# Fitting a helical minibinder to the strands of a porin family protein

How does a small helical protein hold on to a surface that is greasy in the middle and charged at its edges? This site, on a porin family protein from Flavobacteriaceae, is largely a stretch of nonpolar side chains on β-strands, bordered by lysines and other polar residues. The binder has 64 residues and presents two helices to it.

Target sequence: MKTIKIFFITTILFTLSAHSQITKGNWMVGGNGSFSNKEFYNNSFKNDKLKTSELSINANVGYFIIDKLQAGVRVGYNDSKIKNGISDDGDRYWVKYGAYTRYYFLKPEKLVNIYLDGEYFFGNNAFSSGQYKERQDGYSVSLGPTIFFNSSVAMELGINYSSAKFRVLNDATQNNLQFTIGFQIFLEKE

Starting binder: SEIRRRTIEALITVVEAIFIIQAGKKKLQEKGGDDEEAKKTIKDGLALYLDGLLELVKIDEEEN

Folding the sequences together gives this model.
């Protein structure tokens, strides 16, 4: 085993991997998602079980205006399925569009960083019946770590808080706290 | 190295906090959205989440 050669190669790779992914002019393309199952027990004398499944998937494109500061756009798809032992409730889906700003707190060369993401979004809900749609708009904030696997690919975890208004329901507000996981690809300019 | 170990431990703390928050959210939903124990669990999980992130900040500051 050639320990000197391994040490030299490791030192070179370490030096090269000090390249920063979150510097001015770079693009970021990726997505994140959240999935949850919920069970509710009917309070009637019959112990019926109501189960819901919610899926959220988002995709984004962002640009680093200056080091550590990104602005971009996001498209989200959400799907909610409800199972009822007696009757079918309508499934729901909605698509949202948003603009976001994102900031990374730690030094650009760190392999583990922290992001804060703020978004304004709008969109429409649709019931599976097709007879009804709701306009909604709102904001969301996410905070969590970013873990870079290399100079181009990172995984991110997040806690997302969102607040949305639904226009058809007398401007009813819905707040939600979600866990998200995602992957981002950083593209160097030139 | 010590810095690498502390970083991994901070990330484990973040993950633990996520599970605690999810458990509290589930309990809160089961109780119709008004259960003080569930709310406390969520608050405790959020505090732990921040503790994990702040350790990452501390490590970054020490690497000046």

All structures and binding outcomes here are computed, and none has been measured.

At the start, the binder's first helix lays T7, L11, V14 and I18 across target V112, P145, I147 and F179, while binder K25 hydrogen-bonds to the backbone of target L177. The second helix contributes Y49, L53 and L56, and binder D60 and D63's position, initially a glutamate, face a lysine-bearing target loop. Each round modifies the best design so far.

## Round 1: L11Y, I18M, E30M and D60L

Together, these substitutions give far worse predicted binding than the starting design. The variant has no reliable placement on the target, so only the old contacts can guide us.

Binder L11 and I18 rest on nonpolar target residues, E30 grazes target E39, and D60 forms salt bridges with target K107 and K110. Leucine cannot make those bridges, but any of the substitutions could be responsible. The starting design stays.

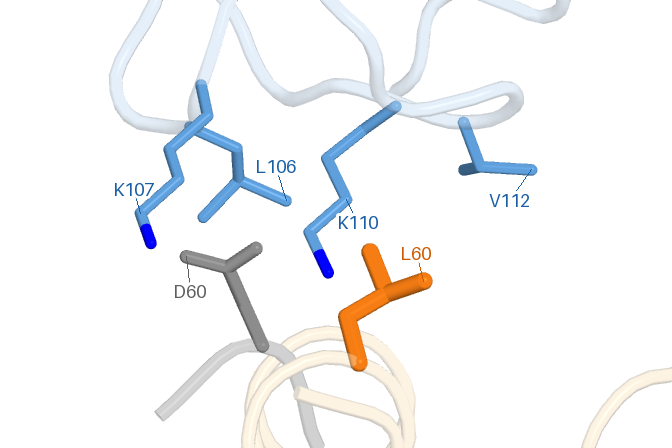
Binder D60L beside target L106, K107, K110 and V112, with the old side chain gray, the new one orange and target residues blue. These views use one predicted model apiece and draw its polar contacts as dashes; the description keeps to bonds found in a majority of the models.

## Round 2: I18M, I59V, D60L and N64V

This set is likely to be very detrimental to binding, and again the model finds no dependable pose. Binder I59 and N64 only brush target K110 and K107, respectively. I18M and D60L recur from round 1, altering the contact with target F179 and removing a charge beside the lysines. Both are suspects, but neither is isolated. Nothing is kept.

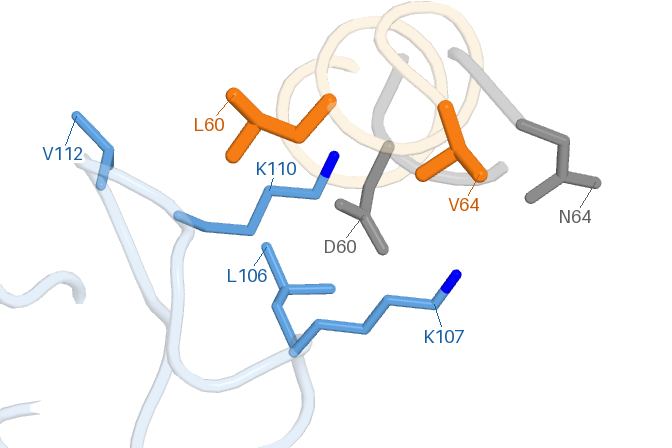
Binder D60L and N64V with target L106, K107, K110 and V112.

## Round 3: I21M

With I21M, predicted binding goes up sharply. Binder I21 scarcely reaches target I159 and L177, whereas M21 settles against target F179. Binder Q22 also gains contact with F179, while L53 loses its contact with target G144.

Methionine is longer than isoleucine and unbranched, which probably lets it reach the aromatic ring and adapt to its face. This becomes the best design so far.

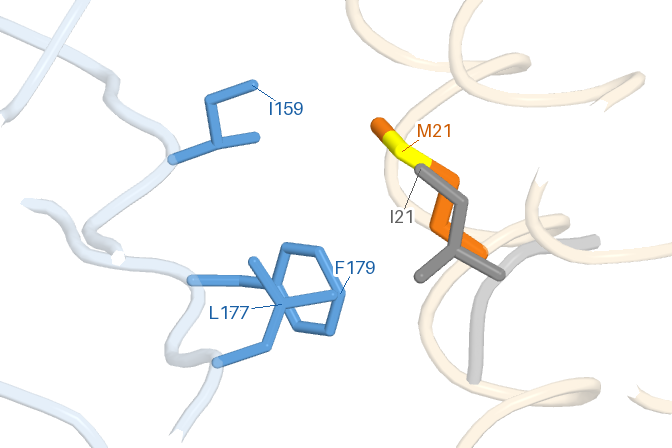
Binder I21M with target I159, L177 and F179.

## Round 4: L53M

Relative to the best design so far, modelled binding deteriorates greatly. Binder L53 sits against target I114, L143 and P145. Methionine touches all of these and adds G144, so the contacts alone do not explain the loss. Perhaps leucine's branched shape fits better, or the more flexible chain costs more to immobilize. L53 stays.

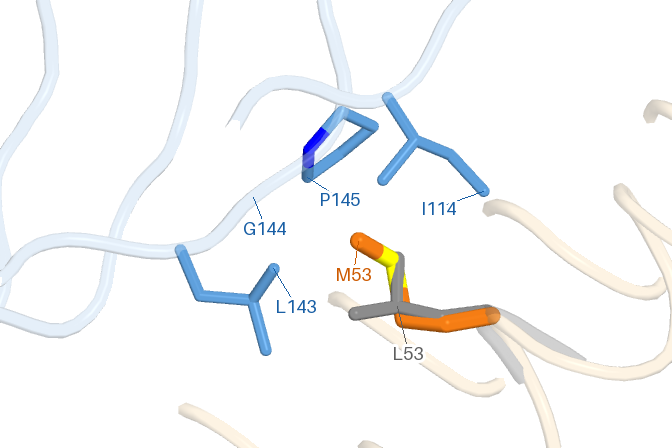
Binder L53M with target I114, L143, G144 and P145.

## Round 5: L11I, Y49E, V57I and D60E

The prediction for this combination is far worse, with no credible bound arrangement. Binder Y49 normally covers target L143 and I159 and hydrogen-bonds to the L143 backbone. Glutamate would put a charge on that nonpolar surface, a plausible cause of the loss.

The other substitutions are chemically milder, and binder V57 hardly meets target L106 and I114, but their effects cannot be separated here. The set is dropped.

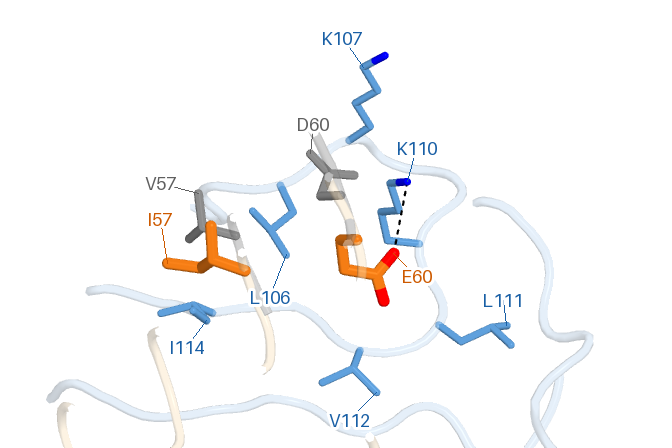
Binder D60E and V57I with target L106, K107, K110, L111, V112 and I114.

## Round 6: L53K

L53K is expected to harm binding severely, and the variant cannot be placed with confidence. Lysine would bring a charge to where leucine meets target I114, L143 and P145, and stripping water from a charge without giving it a partner is costly. With round 4, this suggests that the position needs both nonpolar character and a particular shape. Leucine is retained.

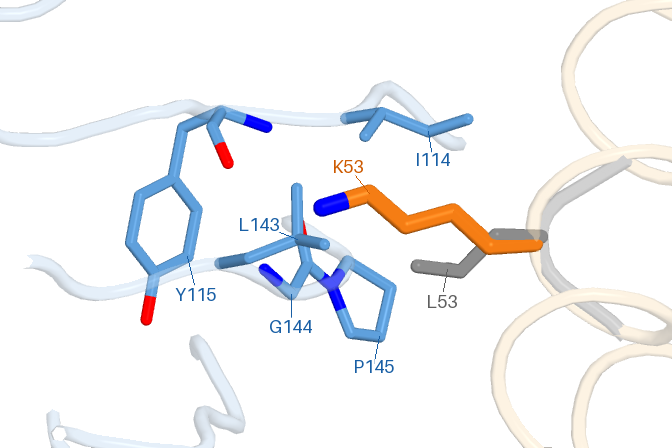
Binder L53K, laid onto the earlier design's pose, with target I114, Y115, L143, G144 and P145.

## Round 7: L11I

When L11I is applied alone, computed binding stays about flat. Isoleucine meets target V112, P145 and I147 just as leucine does, and a new hydrogen bond from binder N64 to target K107 brings no evident benefit. L11I by itself therefore does not account for round 5. It is not carried forward.

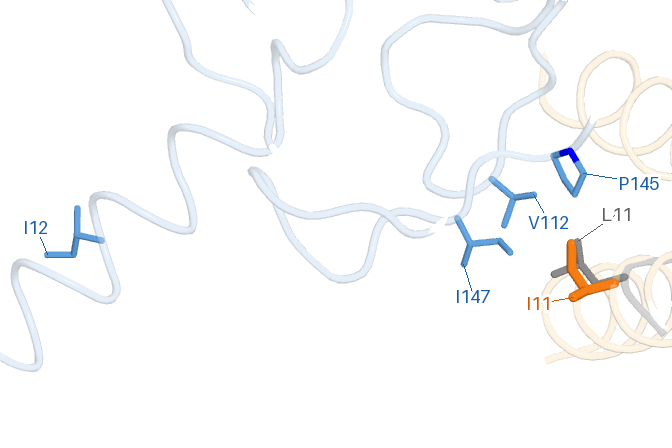
Binder L11I with target I12, V112, P145 and I147.

## Round 8: Q29R

Predicted binding weakens with Q29R. Binder Q29 lies against target K38, and arginine keeps that contact while also reaching target F40. However, it places a positive charge beside a lysine, and repulsion may outweigh the added packing. The substitution is set aside.

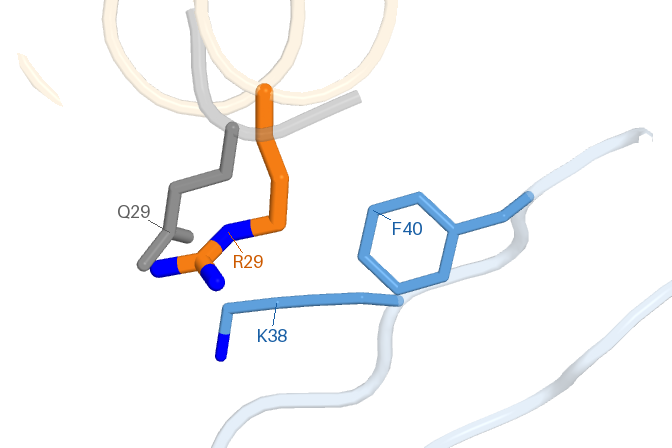
Binder Q29R with target K38 and F40.

## Round 9: Y49I

Y49I is computed to be far worse than the best design so far, leaving no trustworthy pose. Tyrosine spans target L143 and I159 and bonds to the L143 backbone. Isoleucine is nonpolar but shorter, and it lacks both the ring and the hydroxyl, so this round cannot say which loss matters more. Tyrosine stays.

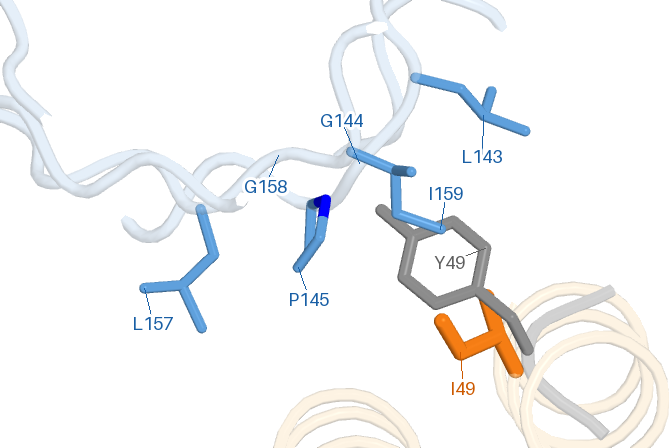
Binder Y49I with target L143, G144, P145, L157, G158 and I159.

## Round 10: L11M

L11M is predicted to be roughly neutral for binding. Methionine preserves the contacts with target V112, P145 and I147. Since leucine, isoleucine and methionine fare alike, this patch appears to accept several aliphatic shapes of similar size. The design keeps L11.

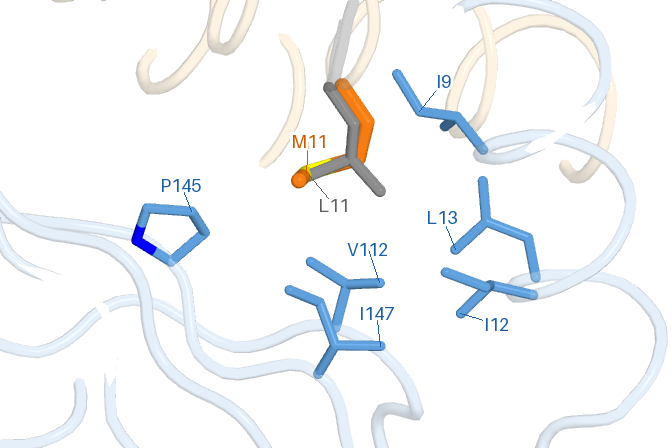
Binder L11M with target I9, I12, L13, V112, P145 and I147.

## Round 11: T7L

With T7L, expected binding goes down steeply. Both side chains touch target V112, but elsewhere the backbone of binder D60 loses its hydrogen bond to target K107. The larger leucine may shift how the binder sits against that loop, although the contacts do not establish this. Threonine remains.

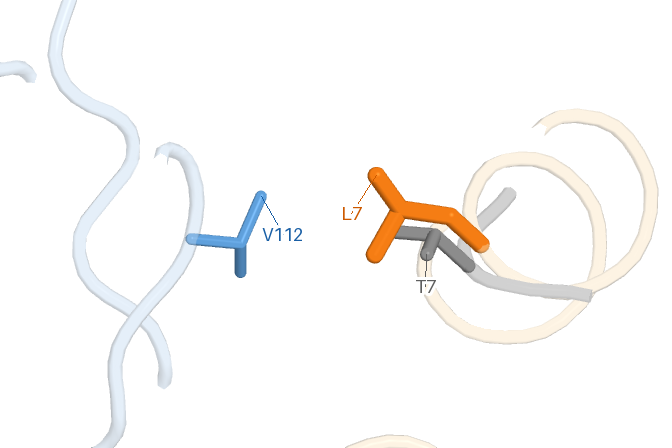
Binder T7L with target V112.

## Round 12: E30M

Modelled binding is essentially unchanged by E30M. Binder E30 only skims target E39, and methionine makes no lasting contact with the target, so there seems little to lose in this design. The substitution is not kept.

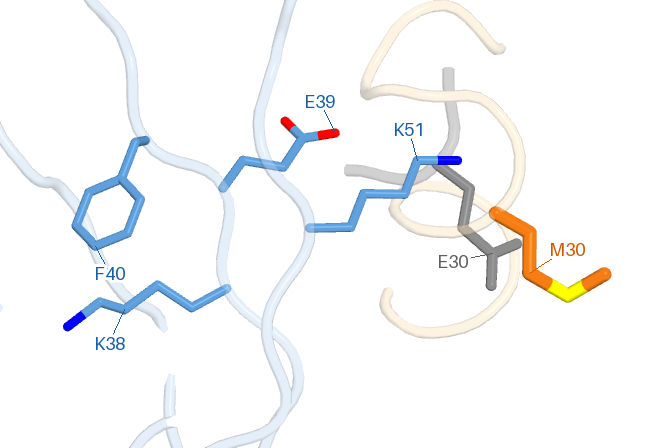
Binder E30M with target K38, E39, F40 and K51.

## Round 13: Q29D

Q29D gives better predicted binding than the best design so far. Aspartate stays against target K38 and adds a salt bridge to it. Nearby, binder E30 gains a hydrogen bond to the backbone of target E39. Binder K25 trades its bond to the target L177 backbone for packing against F179, and comes close to the like charge of target K38.

Arginine at position 29 hurts and aspartate helps, so charge complementarity with K38 is the likeliest explanation. Q29D is carried forward with I21M.

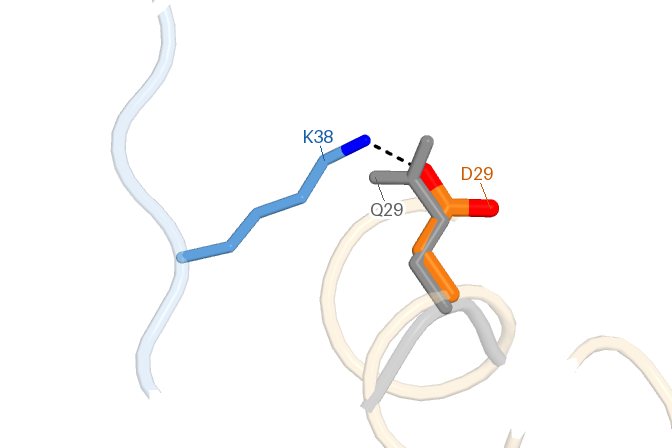
Binder Q29D with target K38.

## Round 14: Q22M

The model rates Q22M as detrimental to binding. Glutamine and methionine both lean on target F179, and the only contact lost is a distant one, between binder V57 and target L106. The local contacts offer no clear explanation. This variant is discarded.

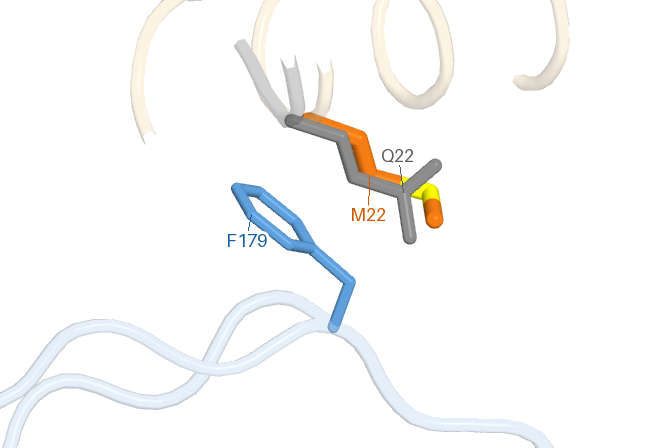
Binder Q22M with target F179.

## Round 15: R4M, Q22M, Y49F and E63D

With these substitutions together, predicted binding improves. Binder position 4 has no stable target contact before or after, and position 22 remains against target F179. Binder F49 gives up the hydrogen bond to the target backbone but still covers L143 and I159. Binder D63 keeps the salt bridge with target K110 and adds a hydrogen bond from its backbone to K107, while binder L53 loses contact with target P145.

Set beside round 9, this suggests that the ring at position 49 matters more than the hydroxyl. No single substitution can take the credit, and Q22M is unfavorable on its own. All four are kept.

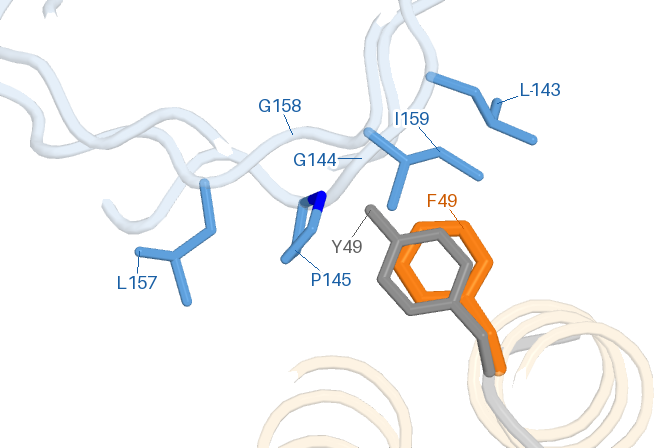
Binder Y49F with target L143, G144, P145, L157, G158 and I159.

## The resulting design

The best design overall carries R4M, I21M, Q22M, Q29D, Y49F and E63D. It is predicted to bind far better than the start, and its interface is modelled with confidence.

Final sequence: SEIMRRTIEALITVVEAIFIMMAGKKKLDEKGGDDEEAKKTIKDGLALFLDGLLELVKIDEEDN

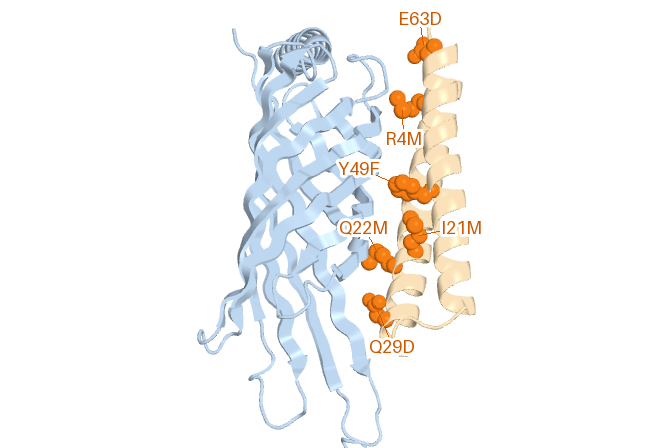
The whole final complex, with the target pale blue, the binder pale orange and side chains that differ from the start as orange spheres.

## What this target wants from a binder

At the center, the predictions favor nonpolar side chains of particular shapes: an aromatic ring at binder position 49 over target L143 and I159, leucine at 53 against target I114 and L143, and methionine at 21 reaching target F179. Binder V14, I18 and L56 extend this surface, and position 11 accepts leucine, isoleucine or methionine.

At the edges, they favor acidic residues facing the target's lysines. The clearest case is binder D29 with target K38. Binder D63 pairs with target K110, and D60 lies against the same loop, though its starting salt bridges are absent from the final model and it is never changed alone.

The predictions argue against a positive charge at binder position 29, lysine or methionine at 53, losing the ring at 49, and enlarging T7 to leucine. Even on this greasy surface, making a side chain more hydrophobic is no guarantee of better predicted binding.